# Minibinder substitutions against a Leptospira tetratricopeptide repeat protein

The binder, a 70-residue minibinder with three helices, covered a surface of helices and loops on a tetratricopeptide repeat protein from Leptospira. That surface mixed aromatic, aliphatic and acidic side chains from both ends of the sequence shown, which may be a single domain.

Target sequence: MRDMKVDGKKALEVLDKANNAKANGLDETALSLYSEYLSMVDPSFTQRVWLSMAEIFLKSNRLQEALVHTSKALEVMKDYLPALELKKEILKLMGLQNEAKEIETLTKRLDQEEQAKWDDPNHYYHYK

Starting binder: SVYSPKEIAEIAAGALKKAAALLEELKDRIEPSKVQVVQHMLHEAPKLPPKQRVIALEEVMKFIRKNAKN

Computed backbone of the complex, before any changes:
């Protein structure tokens, strides 16, 4: 039990350090710490970390690596809108306009579907 | 819109309460490292806008149910 608490605390400390490094522009340090975090944790709910790494690669104009990490975020959560928006941006920068348009169409459909859930008086009501 | 902003906030608060209650009910049947992931997600959820918070909390509850051993 004590070892599991330390491991979990260590994982959160690594994530916090990674986020701070990214915020301070220490990009390679952030990437290393994000990778360490990902090796320590269940892959569920990691889409934001994959996206954070993709943003660093995009900032460095490493478009293929940005695309790969954005796609990994979508493997974790297939309709993760921030990752779809970033993928669209990356595809445009790569000159892949038709592929970017396909993402835009998908994103618009997903937004409409979520709006319909909120417009349905019975969909989320049970949480009140 | 069907829901006012106040009603959306109430729905998000209710979803958080349900997710926390589900974790408390099932946590003894979940691997401890995964319990810590859920606790972190519950702590971070209030930082999200209310509609996004509900979506995230539904994913958390699916994860809890999927990972609770019989």
């Amino acid at each position: 039990m004590r070892d599991m608490k330390v491991d979990g605390k260590k994982a959160l400390e690594v994530l916090d350090k990674a986020n701070n490094a990214k915020a301070n522009g220490l990009d390679e340090t952030a990437l290393s710490l994000y990778s360490e975090y990902l090796s320590m944790v269940d892959p569920s709910f990691t889409q934001r970390v994959w996206l954070s790494m993709a943003e660093i690669f995009l900032k460095s104009n490493r478009l293929q690596e940005a695309l790969v990490h954005t796609s990994k975020a979508l493997e974790v959560m297939k309709d993760y809108l921030p990752a779809l928006e970033l993928k669209k941006e990356i595809l445009k920068l790569m000159g892949l306009q038709n592929e970017a348009k396909e993402i835009e169409t998908l994103t618009k459909r997903l937004d409409q579907e979520e709006q319909a859930k909120w417009d349905d008086p019975n969909h989320y009501y049970h949480y009140k | 819109s069907v829901y006012s902003p106040k009603e959306i906030a109430e729905i998000a608060a209710g979803a958080l309460k349900k997710a926390a209650a589900l974790l408390e009910e099932l946590k003894d049947r979940i691997e401890p490292s995964k319990v810590q992931v859920v606790q972190h997600m519950l702590h971070e959820a209030p930082k999200l806008p209310p509609k996004q918070r509900v979506i995230a909390l539904e994913e958390v509850m699916k994860f809890i149910r999927k990972n609770a051993k019989n």

All structures and outcomes here were predicted computationally, and real binding may differ. Each trial was compared with its parent, the best design up to that point.

## Trial 1: I8->V

Binder I8, in helix 1, rested against target W118. Shortening it to valine left predicted affinity about level. Valine still reached W118, so the extra carbon seemed dispensable. The parent was kept.

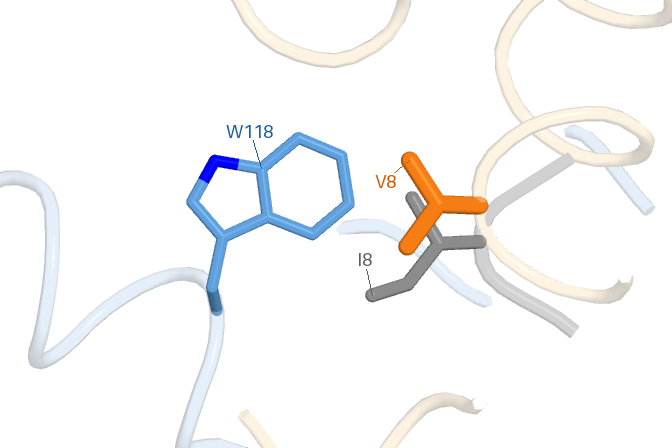
I8->V beside target W118, with the old side chain gray, the new one orange and target residues blue. Each close-up shows one of several predicted models, with close polar atoms joined by dashes; the text counts only contacts that most of the models share.

## Trial 2: S33->R

Binder S33, in helix 2, had no consistent target partner. With arginine there, predicted affinity rose, and the variant became the parent. R33 only grazed target M40, V41 and D42, but binder V37 now met D42, and binder H40 hydrogen-bonded to target Y37 and the G8 backbone. A positive charge near acidic D42 may have helped seat the helix.

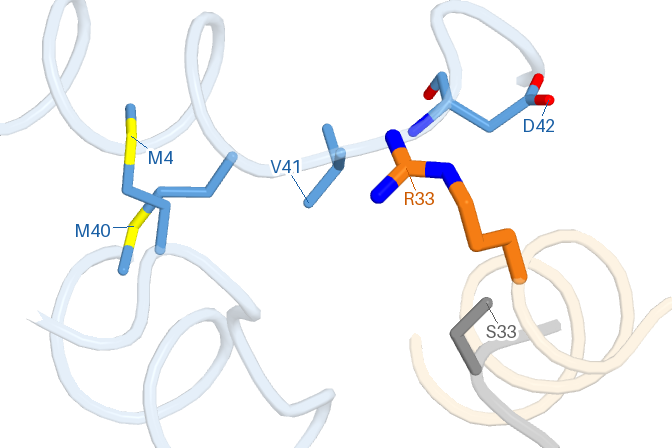
S33->R with target M4, M40, V41 and D42.

## Trial 3: Q36->V and H40->I

Both helix 2 residues lay against target G8, and H40 also touched target L12 and Y37 while making its hydrogen bonds. The pair came out ahead in the prediction and was carried forward. V36 skimmed target K5, D7 and G8, I40 packed against L12 and Y37, and binder Q39 reached target M4. Nonpolar packing may suit this patch better than hydrogen bonding, though neither substitution was tested alone.

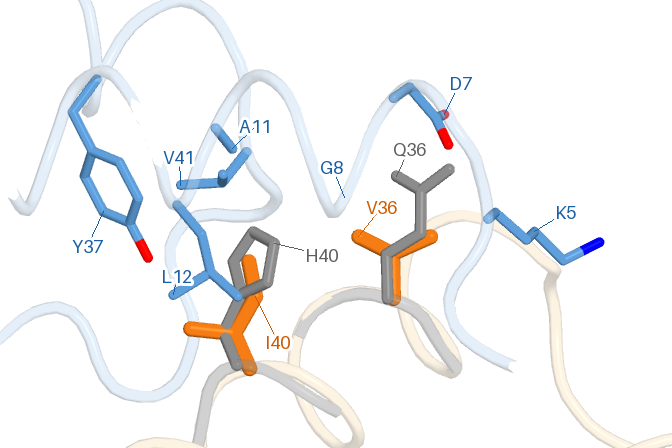
Q36->V and H40->I near target K5, D7, G8, L12 and Y37.

## Trial 4: V37->A

Binder V37, in helix 2, leaned on target D42. The alanine variant scored about even with the parent and was set aside. A37 only brushed target D42, S44 and F45, suggesting that close packing here contributed little.

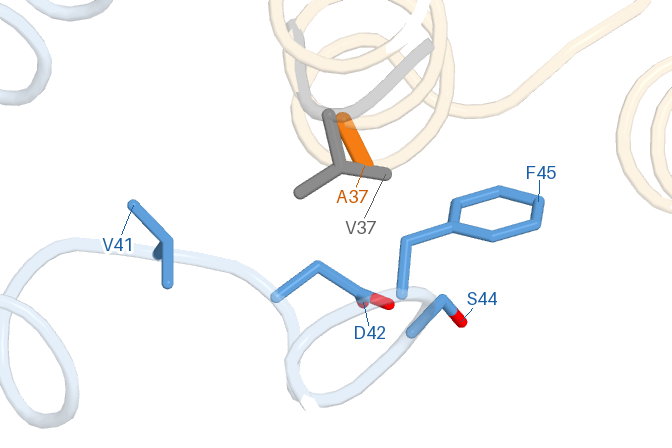
V37->A with target V41, D42, S44 and F45.

## Trial 5: V2->I and M61->Q

Binder V2, in the opening loop, touched target D119 and P121, while M61 in helix 3 touched target Y127. Predicted affinity hardly moved, and the parent stayed. I2 kept the same partners and Q61 hydrogen-bonded to Y127, but binder Y3 lost its hold on P121. Gains and losses may have cancelled.

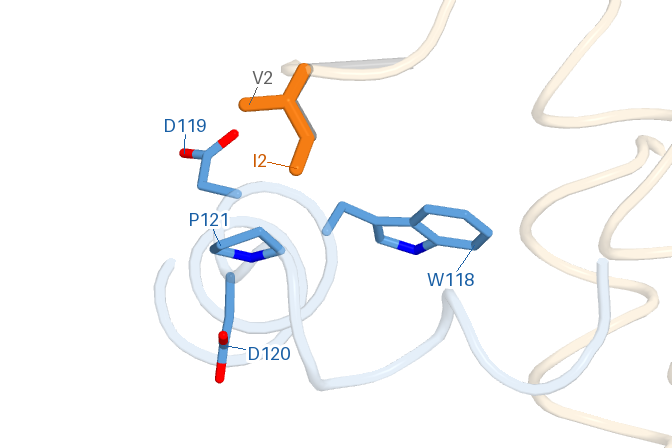
V2->I beside target W118, D119, D120 and P121.

## Trial 6: E44->Q and E58->I

Binder E44, in helix 2, lay on target L12 and L15, and E58 in helix 3 packed against and hydrogen-bonded to target Y127. The pair was expected neither to help nor to hurt and was not kept. Q44 retained both leucines, and I58 met target Y124 and Y127. The binder's opening loop gained backbone hydrogen bonds while helix 1 lost contacts, possibly an even trade.

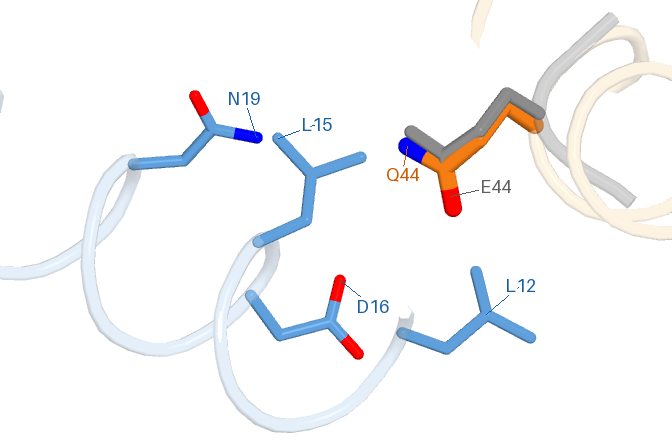
E44->Q with target L12, L15, D16 and N19.

## Trial 7: K18->L and K51->S

Binder K18, in helix 1, touched target Y127 and hydrogen-bonded to the H126 backbone, while K51 in helix 3 lay against target W118. The prediction was roughly a tie, leaving the parent in place. L18 and S51 each kept the aromatic partner. The bond to H126 disappeared and binder V2 gained a backbone bond to W118, so neither lysine appeared essential.

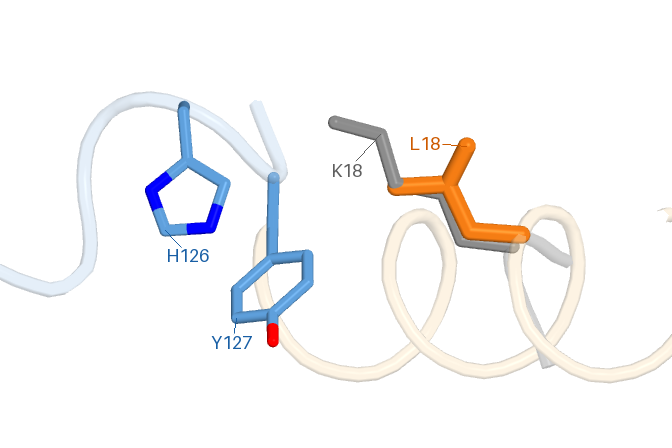
K18->L beside target H126 and Y127.

## Trial 8: L48->I and A56->E

Neither binder L48, in the loop before helix 3, nor A56, within that helix, had a regular target contact. The variant scored above the parent and replaced it. I48 packed against target R48, E56 lay on target M77 and hydrogen-bonded to Q47, and binder V37 picked up target V41. Extending the interface probably helped, although the share of each substitution was unresolved.

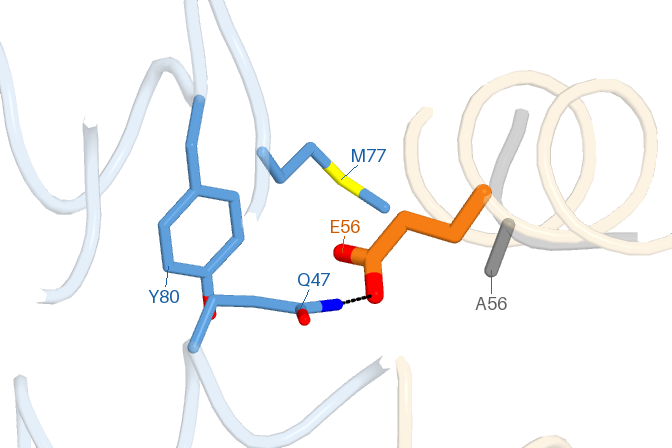
A56->E with target Q47, M77 and Y80.

## Trial 9: Q39->R and I40->S

In binder helix 2, Q39 touched target M4 and I40 touched target Y37. Predicted affinity fell, and the pair was dropped. R39 found no lasting partner, while S40 stayed against Y37 and hydrogen-bonded to it. Losing the M4 contact, the nonpolar bulk at position 40, or both may have outweighed that bond.

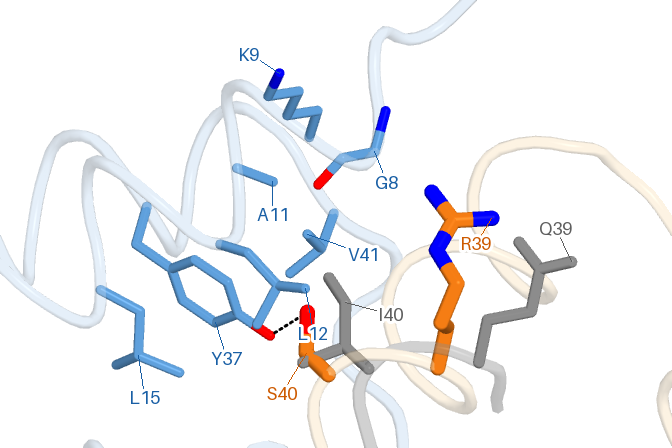
Q39->R and I40->S near target G8, A11, L12 and Y37.

## Trial 10: E56->I and E59->I

Both glutamates in binder helix 3 rested on target M77, and E56 also bonded to target Q47. The isoleucines made little difference to predicted affinity and were not adopted. Both kept the M77 contact, and binder I40 regained target L12, while the contacts with target Q47 and R48 were lost. Reaching M77 may have mattered more than charge.

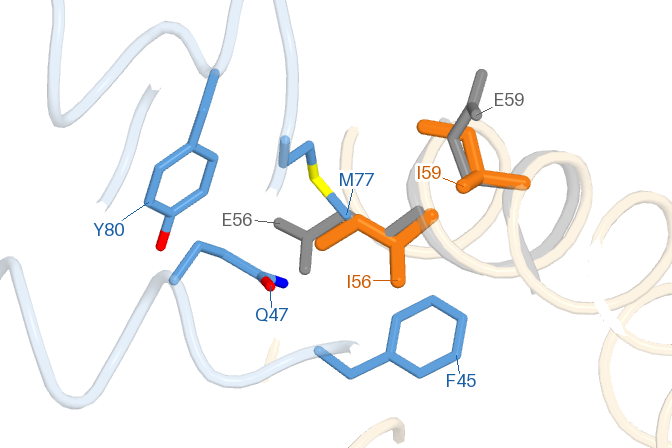
E56->I and E59->I with target F45, Q47, M77 and Y80.

## Trial 11: I11->S and Q52->Y

Binder I11, in helix 1, nestled among target W118, Y124, Y127 and K128, whereas Q52 in helix 3 skirted target Y80, L81 and P82. This variant came out behind in the prediction and was discarded. Y52 settled on L81 and P82, but S11 kept only W118, and binder V2 and E7 lost contacts too. A small polar residue in the aromatic cluster was the likelier cause, though it was not isolated.

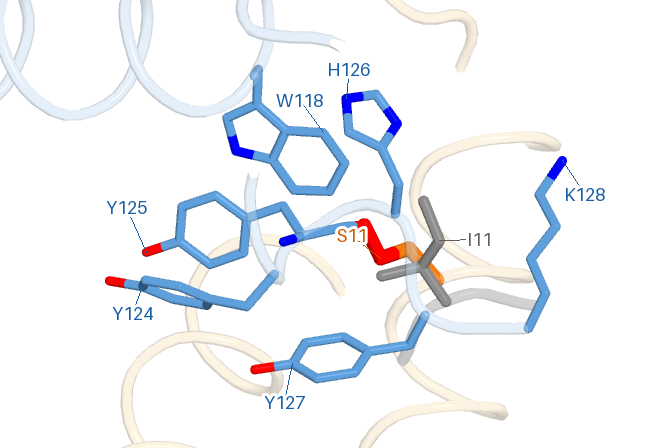
I11->S among target W118, Y124, Y127 and K128.

## Trial 12: A15->I and V60->L

Binder A15, in helix 1, touched target Y127, and V60 in helix 3 touched target F45. Enlarging both left the prediction essentially unchanged, so the parent remained. I15 and L60 met the same rings, and the added bulk apparently offered no net benefit.

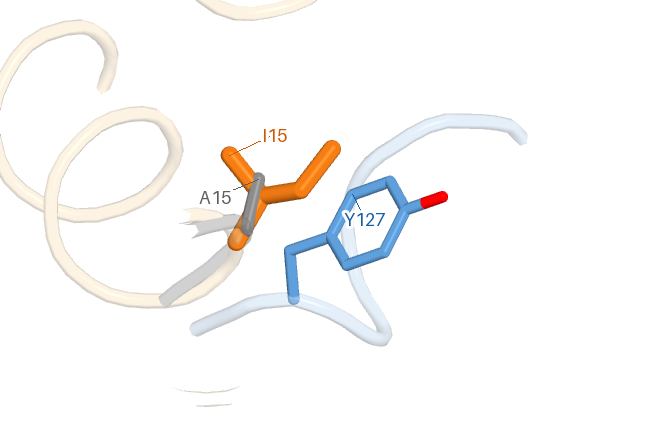
A15->I beside target Y127.

## Trial 13: A15->I and E58->A

Binder A15 and E58 both contacted target Y127, the glutamate also through a hydrogen bond. The variant scored on a par with the parent and was not retained. I15 stayed on Y127, but binder A58 and M61 no longer engaged it. Either that bond was dispensable or other contacts compensated, such as a new salt bridge from binder E10 to target K128.

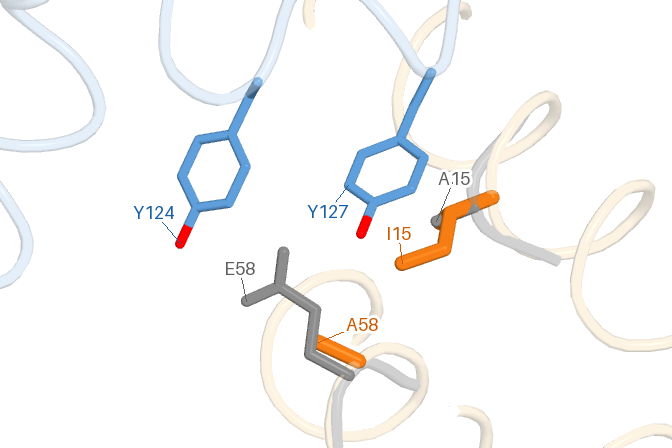
A15->I and E58->A with target Y124 and Y127.

## Trial 14: E7->N and V54->L

Binder E7, in helix 1, formed a salt bridge with target K128, and V54 in helix 3 sat against target W118 and Y124. Predicted affinity held steady, and the parent stood. N7 scarcely reached K128, while L54 added target Y127. The extra packing may have offset the lost charge pair.

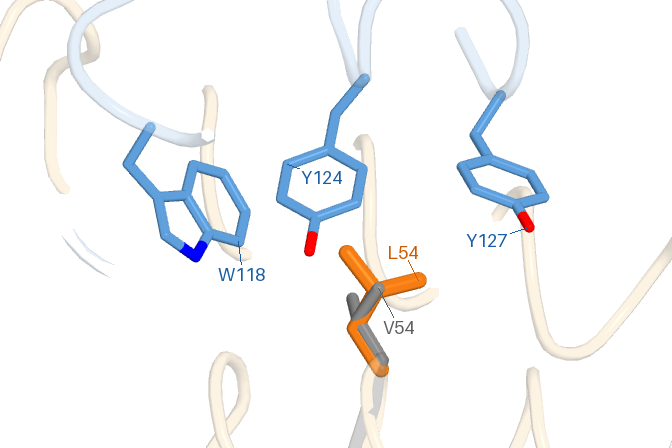
V54->L among target W118, Y124 and Y127.

## Trial 15: G14->Y and E56->Y

Binder G14, in helix 1, lay just within reach of target Y127, while E56 engaged target Q47 and M77. Predicted affinity fell sharply, and the pair was rejected. Y14 packed against Y127, but Y56 lost M77 and only grazed target Q47 and R48. One or both rings may have been too bulky for the fit, though the contacts alone did not explain so large a drop.

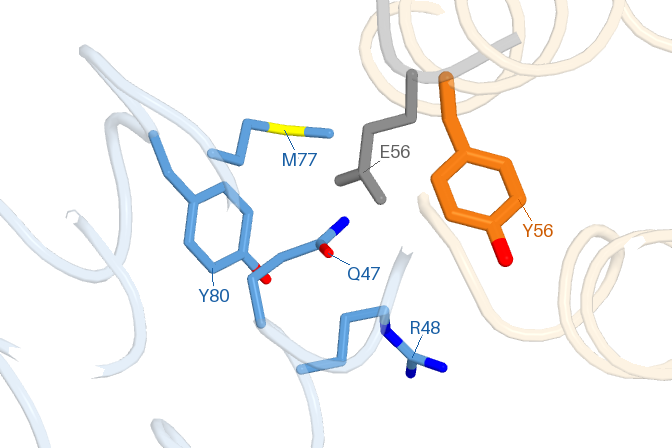
E56->Y with target Q47, R48, M77 and Y80.

## Trial 16: K47->Y

Binder K47, in helix 2, made only glancing contact with target D16. Tyrosine was expected to have little effect and was not carried forward. Y47 had no stable partner, consistent with a position at the rim of the interface.

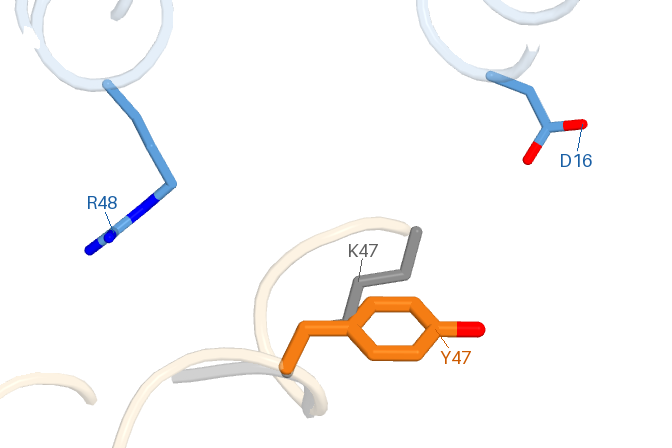
K47->Y near target D16 and R48.

## Trial 17: I40->M and E58->D

Binder I40 touched target Y37, and E58 bonded to target Y127. The variant finished about level in the prediction and did not displace the parent. M40 spread across target G8, A11, L12 and Y37, and D58 preserved the bond to Y127. Both conserved the earlier chemistry, which probably explained the tie.

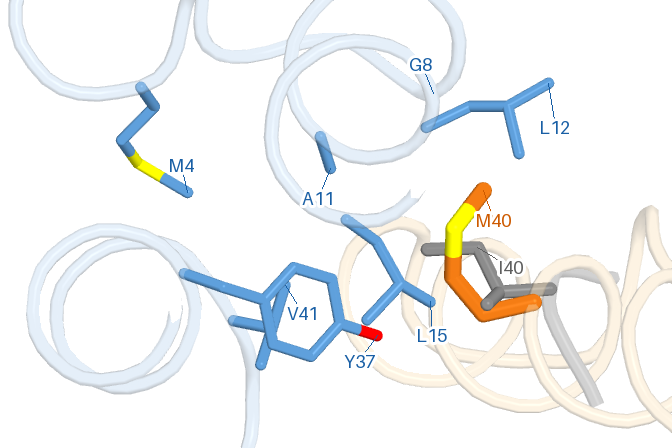
I40->M among target G8, A11, L12 and Y37.

## The final design

The best design came from trial 8 and carried S33->R, Q36->V, H40->I, L48->I and A56->E. In the prediction it scored far above the start.

Final binder: SVYSPKEIAEIAAGALKKAAALLEELKDRIEPRKVVVVQIMLHEAPKIPPKQRVIELEEVMKFIRKNAKN

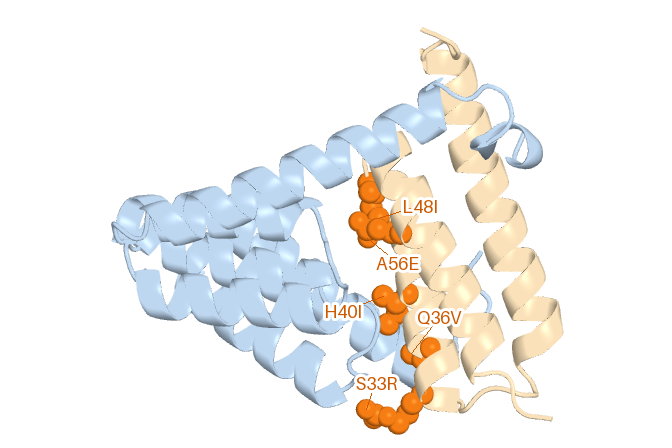
The final complex, with the target pale blue, the binder pale orange and side chains that differ from the start as orange spheres.

## What the target wants from a binder

The predictions favored nonpolar cover for target W118, Y124 and Y127, centred on binder I11 and supported by Y3, I8, A15 and V54. Along helix 2, they favored arginine at binder position 33, near target D42, and a sizeable nonpolar residue, isoleucine or methionine, at position 40 against target Y37. Binder M41, V60 and F63 covered target F45, and the leading variants reached target M77 with glutamate or isoleucine at position 56.

The polar contacts of binder E7, K18 and E58 appeared replaceable, and extra bulk at positions 15 and 60 brought no predicted gain. The changes to avoid were serine at 11 with tyrosine at 52, arginine at 39 with serine at 40 and, most of all, tyrosines at 14 and 56, each tested only as a pair.